How does an antibody hold a surface that is both oily and polar? That was the problem posed by this site on methylated-DNA--protein-cysteine methyltransferase, where a helix mixed leucines with charged and hydrogen-bonding side chains, flanked by loops. Covering hydrocarbon is usually favorable, but burying a polar group costs it its water. Every structure and binding effect here came from computation rather than measurement.

The target sequence: MDRNVDVIYFSSLKSNGECMILAATEKGLCWAGGFNETEEDMKTWLLKQNPDQSFERNEEKLQFYKRAFENYFSGEKKMLDVPLDLKGTAFQLAVWEALQHIPYGETRTYSEIAEAIGNPKSIRAVGTAIGRNPVLIAVPCHRVIQKNGTLGGFRAGLTLKKSLLQLEGA

The starting Fv: VH: EVQLQQSGPELVKPGASVKISCKASGYSFKKYAMNWVKQSPEKSLEWIGEMFPILGTTTYNQNFKAKATLTVDQSSSTAYMQLKSLTSEDSAVYYCARDLVNEDHLSFGTFDVWGTGTTVTVSS VL: DIQMTQSPASLSASVGATVTITCRTSENRGYHYAWYQQRQGKSPQLLVYALSNLADGVPSRFSGSGSGTQYSLKINSLQSEDVARYYCQHAKLFFATFGGGTQLEIK

Here is the predicted structure of the unmutated complex.
């Protein structure tokens, strides 16, 4: 008898003619992809964490999350406050937690995130962990930029990163 | 073969509005921000604002926030700028310009392709 | 706000000369400095982006350089087709500022 808490439900969100995959467990959102990422990309990612993972397309289970993202993209809500179900190393979880504390419309540098997790010499490792963020936007890795004012990386591409910062008024 | 073709010259009365179009071709319209720039008769350049078609989001120079409205029609790959409550100070050549930085984080905010320009003349 | 001072406002030089146009900013931030050329009756064209990178099709006699708050466009071996107005630009993430421009003429 396997635990039924491991089913991952997913659905597609359409916004401005683009498609975004969202996936959640019963505990919370566990994946949010960029417009360039497919259902297959999501499954490949999550199967690396659990090779026995099962998936079910489910519009009803994802409706709460889709509505939260729609309100964010419209600019009506400044906060994307949804339950999260993040899996990662202790270091990754610390980095992603620090990202969640960056206010809407603000940015931080990679070195500021390293300081926030109590490991100021870990800037390169922080950048790697930020790039491995499974839940775009709700874990706001787009709010981290380089000290010189350039964007740095973003898993979903720099056009979307800049557009999210523009939406937020950063 | 990237091109930004702008609408023709406008002669308008004070207090009126004008809507300038900028039709893009030769590239993926959604992947690039569209900017607007004013060139005064004295040849000074002022950045007006930036529109990202991918999310329909905008940023305005504060000096133009009450003057300009930026929109897009993604189906026709066309950007628009509406100028309202026109005065003689609004007489200028207006350019649309594509942001160079799509996938190159080193050069965002730089305009690699400029439109043909639209002359707006507000009669005194 | 960033203030941009471009000098000189006008410049006259002979074909074959080397000329330099300078731009100063009020802030030492960002790396999005660019130079534009605008020939009479034409739209601006990008010459240099990200401080020193030449845009596609720009002759190698153009070069950009700078450090701190001062940036320069250099034109070696000036040609008659280089008669134009030149602008520097500084760009932040969501704001762009242009220099006042330099009118280049041939003697």
């Amino acid at each position: 008898m396997d635990r039924n808490v491991d089913v991952i439900y997913f659905s597609s969100l359409k916004s401005n003619g683009e498609c975004m995959i969202l996936a959640a467990t019963e505990k919370g959102l566990c994946w949010a992809g960029g417009f360039n990422e497919t259902e297959e990309d999501m499954k490949t990612w999550l199967l690396k964490q659990n090779p026995d993972q099962s998936f079910e397309r489910n519009e009803e289970k994802l409706q709460f999350y889709k509505r939260a993202f729609e309100n964010y993209f419209s600019g009506e809500k400044k906060m994307l406050d949804v339950p999260l179900d993040l899996k990662g190393t202790a270091f990754q979880l610390a980095v992603w937690e620090a990202l969640q504390h960056i206010p809407y419309g603000e940015t931080r540098t990679y070195s500021e995130i390293a300081e926030a997790i109590g490991n100021p010499k870990s800037i390169r490792a922080v950048g790697t962990a930020i790039g491995r963020n499974p839940v775009l936007i709700a874990v706001p890795c787009h709010r981290v930029i380089q000290k010189n004012g350039t964007l740095g990386g973003f898993r979903a591409g720099l056009t979307l990163k800049k557009s999210l910062l523009q939406l937020e008024g950063a | 073969e990237v091109q930004l073709q702008q609408s023709g010259p406008e002669l308008v009365k004070p207090g009126a509005s004008v809507k300038i179009s900028c039709k893009a071709s030769g590239y993926s319209f959604k992947k690039y921000a569209m900017n607007w720039v004013k060139q005064s008769p004295e040849k000074s350049l002022e950045w007006i604002g930036e529109m990202f078609p991918i999310l329909g989001t905008t940023t305005y120079n504060q000096n133009f926030k009450a003057k300009a409205t930026l929109t897009v029609d993604q189906s026709s790959s066309t950007a628009y700028m509406q100028l309202k409550s026109l005065t003689s100070e609004d007489s200028a050549v207006y350019y649309c310009a594509r942001d160079l930085v799509n996938e190159d984080h080193l050069s965002f905010g730089t305009f690699d392709v400029w439109g043909t320009g639209t002359t707006v003349t507000v009669s005194s | 706000d960033i203030q941009m001072t471009q000098s000189p406002a006008s410049l006259s030089a002979s074909v074959g000369a080397t000329v330099t146009i300078t731009c100063r900013t009020s802030e030492n931030r960002g790396y999005h400095y660019a130079w534009y050329q605008q020939r009479q009756g034409k739209s601006p064209q990008l010459l240099v982006y990200a401080l020193s990178n030449l845009a596609d099709g720009v002759p190698s006699r153009f070069s950009g350089s700078g450090s701190g708050t001062q940036y320069s466009l250099k034109i070696n071996s000036l040609q008659s087709e280089d008669v134009a107005r030149y602008y520097c630009q500084h760009a932040k993430l969501f704001f762009a500022t242009f220099g006042g421009g330099t009118q280049l003429e041939i003697k």

Numbering ran sequentially along each chain, with binder residues marked VH or VL. A script chose the mutations, building each candidate on the best design so far, the baseline.

## Candidate 1

We began with VH Leu55 to Phe, VH Thr59 to Ser and VL Leu93 to Asn. VH Leu55 had nestled among target Phe35, Phe73, Leu160, Ser163 and Leu164. The threonine had hydrogen-bonded to target Gln166, and the VL leucine had touched target Leu151 and Lys162.

This candidate scored far below the baseline and yielded no reliable pose. Perhaps phenylalanine overfilled the hydrophobic pocket, though any of the mutations could have contributed.

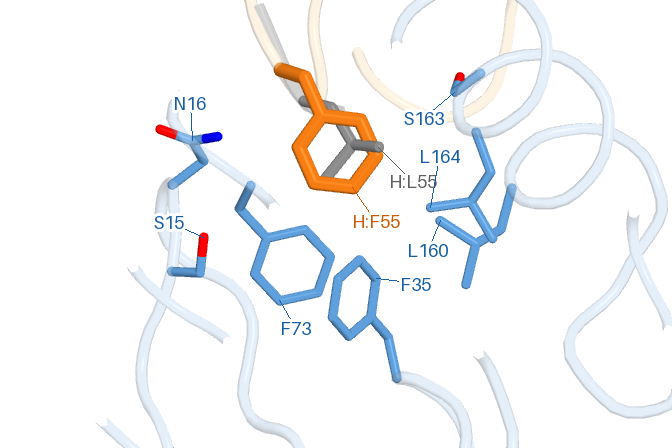
VH Leu55 to Phe near target Phe35, Phe73 and Leu160, with the old side chain gray, the new one orange and target residues blue. Only one of the repeated predictions is pictured each time, with dashes for its possible hydrogen bonds; the discussion ignores those that don't recur across predictions.

## Candidate 2

Next came VH Leu106 to Gly, in CDR-H3, and VL Gly30 to Lys, in CDR-L1. Neither original residue had kept a consistent hold on the target.

The pair was predicted to bind better and became the baseline. VH Gly106 made a backbone-to-backbone hydrogen bond with target Leu151, and VH Glu103 engaged target Leu158, while the lysine found no lasting partner. Glycine plausibly let the loop approach more closely, although it was not tested alone.

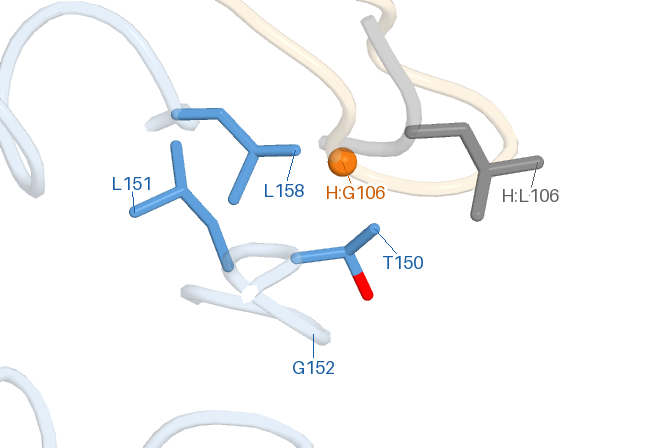
VH Leu106 to Gly near target Thr150, Leu151 and Gly152, with the old binder laid onto the new pose.

## Candidate 3

Here the mutations were VH Lys31 to Asn, VH Thr57 to Ala and VH Phe108 to Ala. On the target, the lysine's backbone had bonded to Thr159, the threonine had bonded to Ser163 and Gln166 and touched Leu167, and the ring had rested against Leu151 and Lys162.

Predicted binding was worse. The backbone bond survived, but VH Ala57 retained only contact with target Gln166, and VH Ala108 hardly reached its neighbors. The alanines probably left too much surface uncovered.

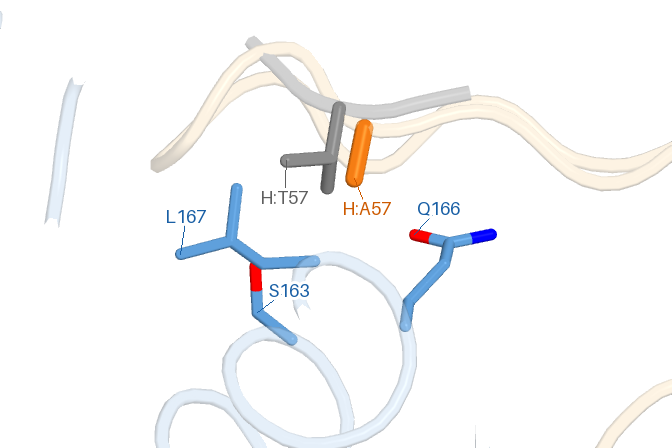
VH Thr57 to Ala beside target Ser163, Gln166 and Leu167.

## Candidate 4

This candidate combined VH Phe52 to Tyr, VH Thr58 to Arg and VH Asp99 to Val. The ring had lain along target Thr159, Lys162, Ser163 and Gln166. The threonine's backbone had bonded to that glutamine, and the aspartate had formed a salt bridge with that lysine.

It scored about level with the baseline, which stayed. Tyrosine and arginine preserved the old contacts, while valine lost the bridge. Either that bridge was dispensable or something compensated, perhaps a new bond from the VL Leu93 backbone to target Lys162.

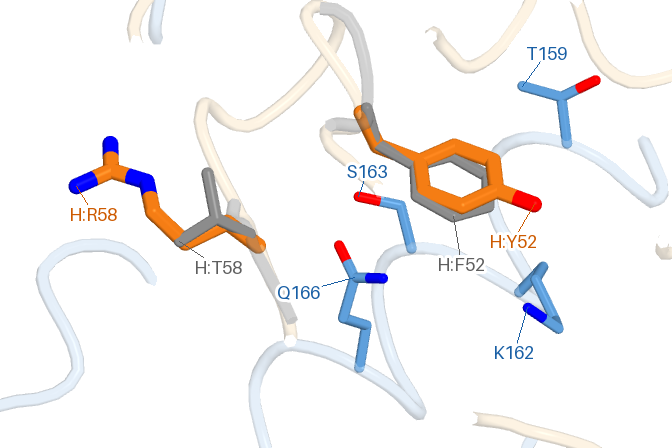
VH Phe52 to Tyr and VH Thr58 to Arg near target Lys162, Ser163 and Gln166.

## Candidate 5

Then came VH Lys30 to His and VL Leu93 to Phe. The lysine had paired with the charge of target Glu18, and the leucine had leaned on target Lys162.

The result was expected to be a weaker binder. Histidine replaced the salt bridge with a hydrogen bond, phenylalanine met target Leu151 and Leu165 instead, and VH Ile54 lost its backbone bond to target Asn16. The larger ring may have shifted the fit.

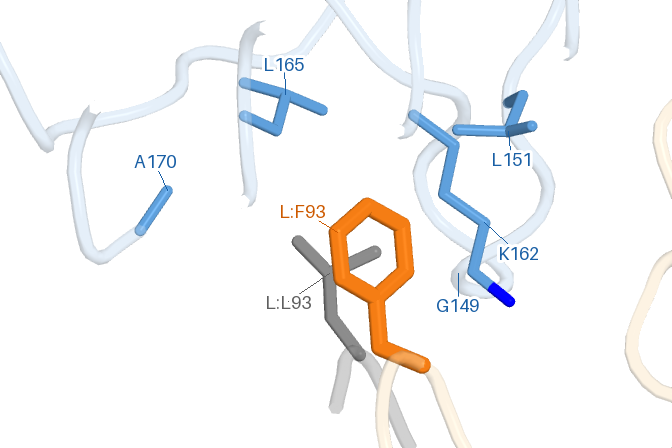
VL Leu93 to Phe among target Leu151, Lys162 and Leu165.

## Candidate 6

Both mutations lay in CDR-H2: VH Glu50 to Tyr and VH Leu55 to Ile. The glutamate had formed a salt bridge with target Lys162, and the leucine had occupied the hydrophobic pocket.

The candidate was predicted to bind far more weakly and could not be placed with confidence. Trading a charge for a bulky ring may have hurt, as may isoleucine's branching next to the backbone.

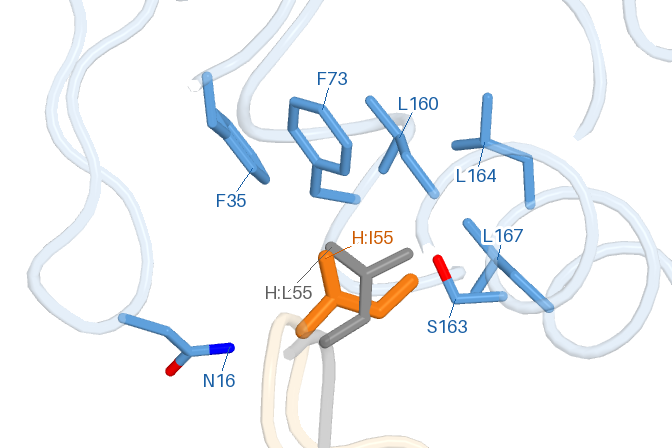
VH Leu55 to Ile near target Phe35, Phe73, Leu160 and Leu164.

## Candidate 7

VH Lys30 to Thr arrived with VH Thr57 to Val and VH Val101 to Leu. On the target, the old residues had respectively bridged to Glu18, hydrogen-bonded to Ser163 and Gln166, and touched Leu158.

This set scored above the baseline and was carried forward. VH Thr30 only grazed the target, but VH Val57 fitted against target Ser163, Gln166 and Leu167, and VH Leu101 spread across target Leu151, Leu158, Thr159 and Lys162. Nonpolar contact apparently outweighed the lost polar bonds, with valine preserving threonine's shape.

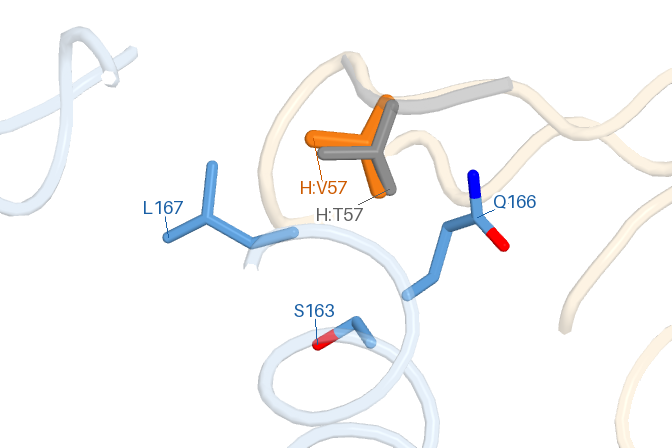
VH Thr57 to Val beside target Ser163, Gln166 and Leu167.

## Candidate 8

We turned to VH Phe52 to Leu, VH Gly56 to Asn and VH Phe108 to Thr. The first ring had covered target Lys162, Ser163 and Gln166, the glycine had brushed target Asn16, and the second ring had met target Leu151 and Lys162.

Predicted to bind more tightly, this became the baseline. VH Leu52 stayed against target Lys162 and Ser163, VH Asn56 remained marginal, and VH Thr108 hydrogen-bonded to target Lys162. Its hydroxyl offered something that neither phenylalanine nor alanine could, which may explain part of the gain.

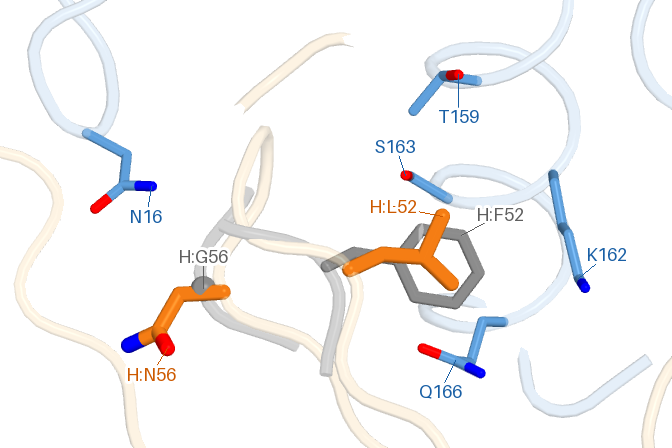
VH Phe52 to Leu and VH Gly56 to Asn near target Asn16, Lys162 and Ser163.

## Candidate 9

The next set was VH Ile54 to Trp, VH Thr59 to Val and VH Asn102 to Ser. On the target, isoleucine had contacted Phe35, Thr159 and Leu160, with its backbone bonded to Asn16. Threonine had bonded to target Gln166, and asparagine had skimmed target Leu158.

A far weaker binder was expected, and no trustworthy pose emerged. Tryptophan may have been too large, and valine lacked the hydroxyl for the glutamine.

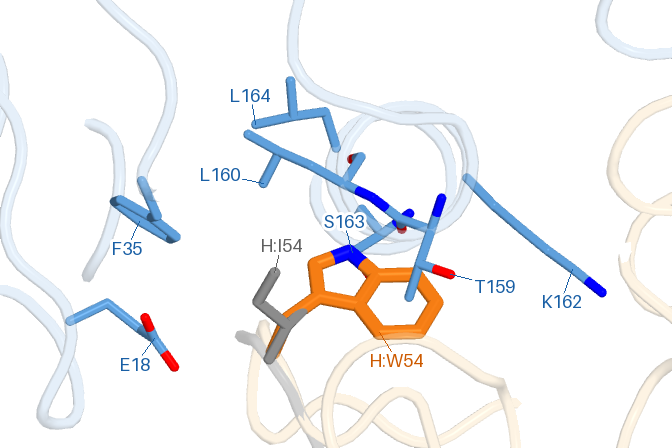
VH Ile54 to Trp near target Phe35, Thr159 and Leu160, with the variant laid onto the baseline pose.

## Candidate 10

Within CDR-H3 came VH Asp99 to Arg, VH Glu103 to Lys and VH Gly106 to Thr. Their target partners had been Lys162 through a salt bridge, Leu158 through packing and Leu151 through the backbone.

This scored far below the baseline, with its placement uncertain. Positive charges near the target lysine could have been repulsive, and threonine could have restricted the loop.

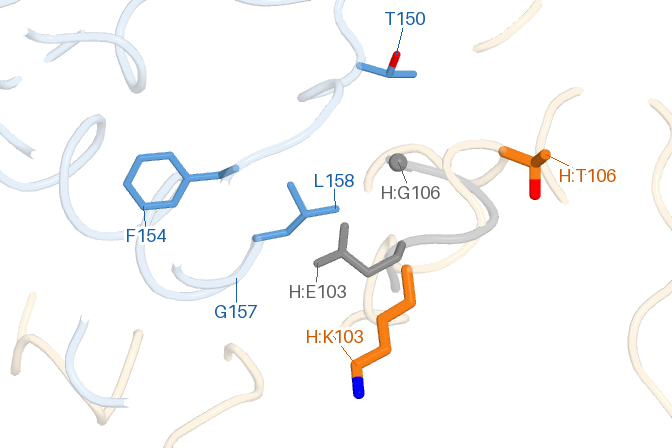
VH Gly106 to Thr and VH Glu103 to Lys near target Thr150 and Leu158, with the variant laid onto the baseline pose.

## Candidate 11

This one carried VH Tyr32 to His, VH Ala33 to Gly and VL His32 to Asn. The tyrosine had grazed target Thr159, the alanine had lacked a regular partner, and the VL histidine had rested on target Thr150.

It was predicted to bind better and took over as baseline. The new residues themselves made little or no contact. Elsewhere, however, VH Gly106 added a backbone bond to target Gly152, VH Ser107 reached target Thr150, and VH Thr108 reached target Leu158, while VH Leu101 left target Thr159. Smaller neighbors may have let CDR-H3 settle.

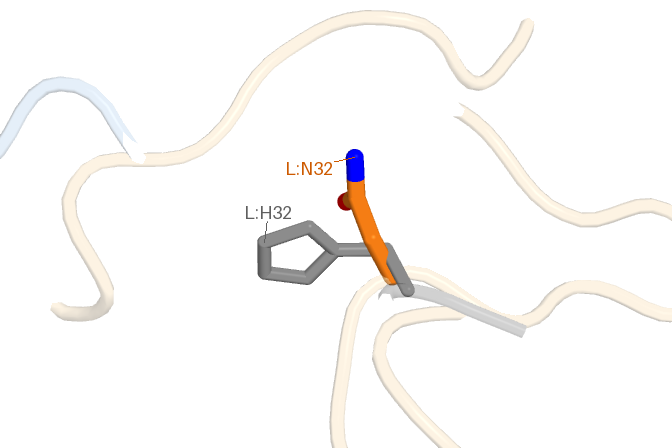
VL His32 to Asn, with the old binder laid onto the new pose and no target residue close enough to draw.

## Candidate 12

Next were VH Glu50 to Gln, VH Val57 to Tyr and VH Glu103 to Leu. On the target, the first had bridged to Lys162, the second had covered Ser163, Gln166 and Leu167, and the third had touched Leu158.

Binding was predicted to be far worse. Glutamine offered only a hydrogen bond, while the other positions kept their contacts and tyrosine even bonded to the backbone of target Phe73. But VH Leu55 lost target Leu164, and CDR-H3 lost its links to target Gly152 and Thr150. Lost charge and added bulk were plausible causes, though the contacts hardly explained so large a drop.

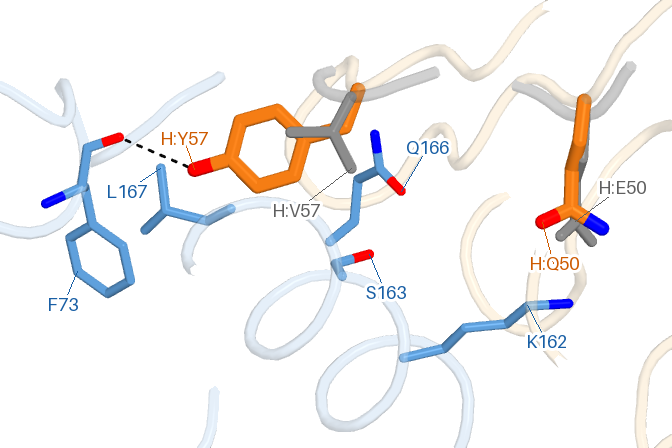
VH Val57 to Tyr and VH Glu50 to Gln near target Phe73, Lys162 and Gln166.

## Candidate 13

VH Gly33 to Trp was joined by VH Glu103 to Tyr and VL Tyr31 to Asn. The glycine had just reached target Thr159, the glutamate had contacted target Leu158, and the tyrosine had lain against target Asn148 and Thr150.

The candidate scored far below the baseline and gave no dependable structure. Tryptophan may have crowded a position previously held only by small residues.

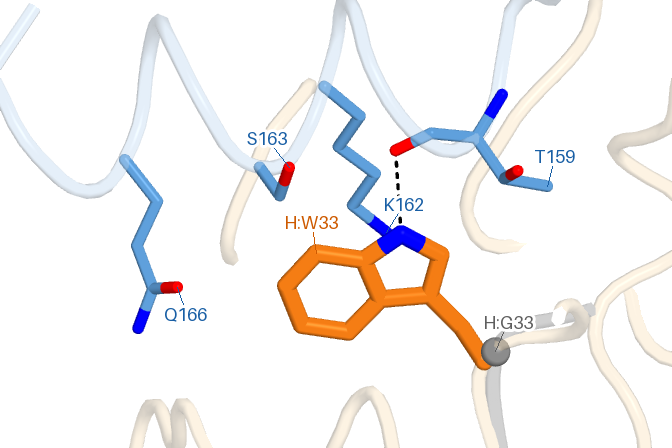
VH Gly33 to Trp near target Thr159, Lys162 and Ser163.

## Candidate 14

Here we had VH Ile54 to Ser, VH His105 to Gly and VL Leu93 to Asp. On the target, isoleucine had covered Phe35, Thr159 and Leu160, histidine had brushed Thr150, and leucine had met Leu151 and Lys162.

This was expected to be a far weaker binder, and its pose was unresolved. Placing small polar groups against hydrophobic surfaces was a likely cost, even with a lysine near the aspartate.

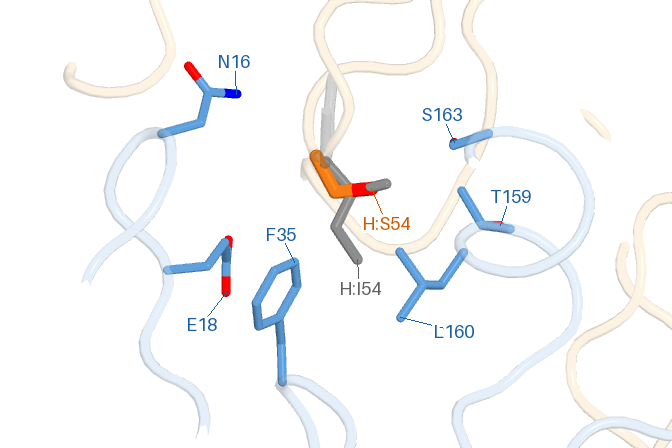
VH Ile54 to Ser near target Phe35, Thr159 and Leu160, with the variant laid onto the baseline pose.

## Candidate 15

The mutations were VH Lys31 to Ser, VH Thr108 to Leu and VL Tyr31 to Lys. On the target, the lysine's backbone had bonded to Thr159, threonine had bonded to Lys162 and touched Leu158, and tyrosine had covered Asn148 and Thr150.

The design was predicted to bind more weakly. Serine kept the backbone bond, leucine touched only target Leu151, and the new lysine found no stable contact. VH Gly106 also lost its backbone bonds, suggesting that the threonine or tyrosine had helped position CDR-H3.

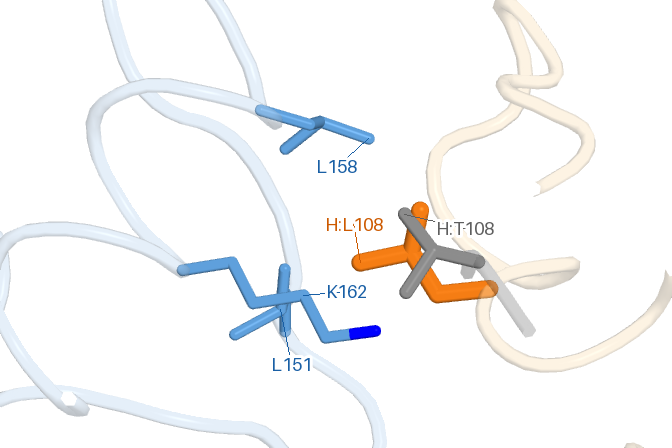
VH Thr108 to Leu among target Leu151, Leu158 and Lys162.

## Candidate 16

Then came VH Leu52 to Val, VH Ile54 to Val and VL Tyr31 to Val. Leucine had touched target Lys162 and Ser163, isoleucine the patch around target Phe35, and tyrosine target Asn148 and Thr150.

The combination scored below the baseline. VH Val52 exchanged target Lys162 for Gln166, VH Val54 kept its partners and added target Glu18, and VL Val31 scarcely reached target Asn148. Backbone bonding to target Gly152 also disappeared. Shorter reach, particularly on VL, was a possible cause.

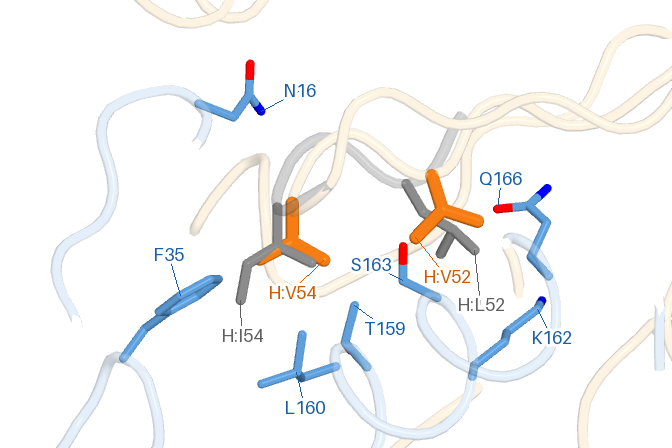
VH Ile54 to Val and VH Leu52 to Val near target Phe35, Lys162 and Ser163.

## Candidate 17

This candidate brought VH Val57 to Leu, VH Gly106 to Ala and VL Tyr31 to His. On the target, valine had covered Ser163, Gln166 and Leu167, glycine had bonded to Leu151 and Gly152, and tyrosine had contacted Asn148 and Thr150.

It was predicted to bind worse. Leucine kept the same partners, and histidine bonded to target Asn148 while losing Thr150. Alanine lost the backbone bonds, hinting that even a methyl group disturbed this close approach.

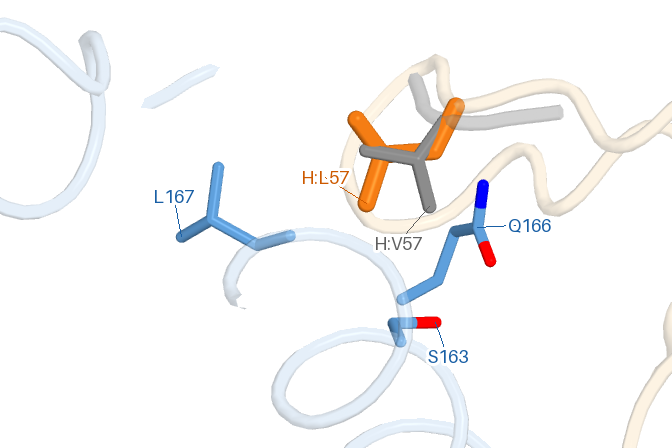
VH Val57 to Leu beside target Ser163, Gln166 and Leu167.

## What the predictions favored

The best design was candidate 11, which also inherited the mutations of candidates 2, 7 and 8 and scored far above the start.

Its sequence: VH: EVQLQQSGPELVKPGASVKISCKASGYSFTKHGMNWVKQSPEKSLEWIGEMLPILNVTTYNQNFKAKATLTVDQSSSTAYMQLKSLTSEDSAVYYCARDLLNEDHGSTGTFDVWGTGTTVTVSS VL: DIQMTQSPASLSASVGATVTITCRTSENRKYNYAWYQQRQGKSPQLLVYALSNLADGVPSRFSGSGSGTQYSLKINSLQSEDVARYYCQHAKLFFATFGGGTQLEIK

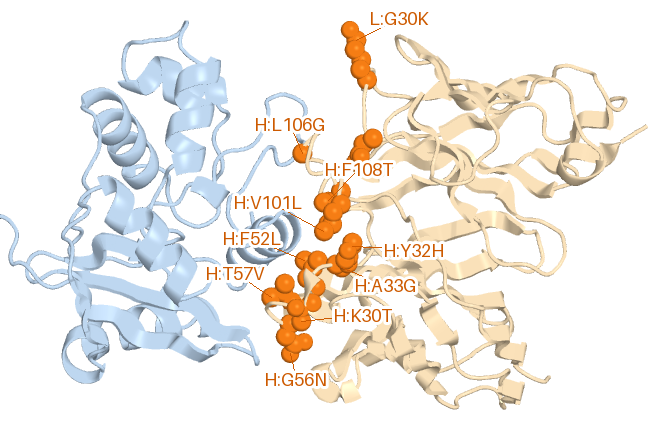
The whole final complex, with the target pale blue, the binder pale orange and side chains that differ from the start as orange spheres.

So what did this target want? Because mutations came in groups, the lessons remained inferences. The predictions favored medium-sized aliphatic side chains in CDR-H2: VH Ile54 and Leu55 against the patch around target Phe35 and Leu160, with VH Leu52 and Val57 along the helix. They favored acidic and hydroxyl partners for target Lys162, supplied by VH Glu50, Thr108 and the apparently more dispensable Asp99. VH Thr59 offered a hydrogen bond to target Gln166, while VL Leu93 and Phe94 provided nonpolar cover nearby.

At the neighboring target loop, they favored VH Gly106 for backbone pairing, the broad ring of VL Tyr31, and small residues at VH 33 and VL 32. The things to avoid, by these predictions, were large rings at VH 33, 54, 55 or 57, small polar replacements at VH 54 or VL 93, lost or reversed charge at the acidic positions, especially VH 50, and added bulk at VH 106.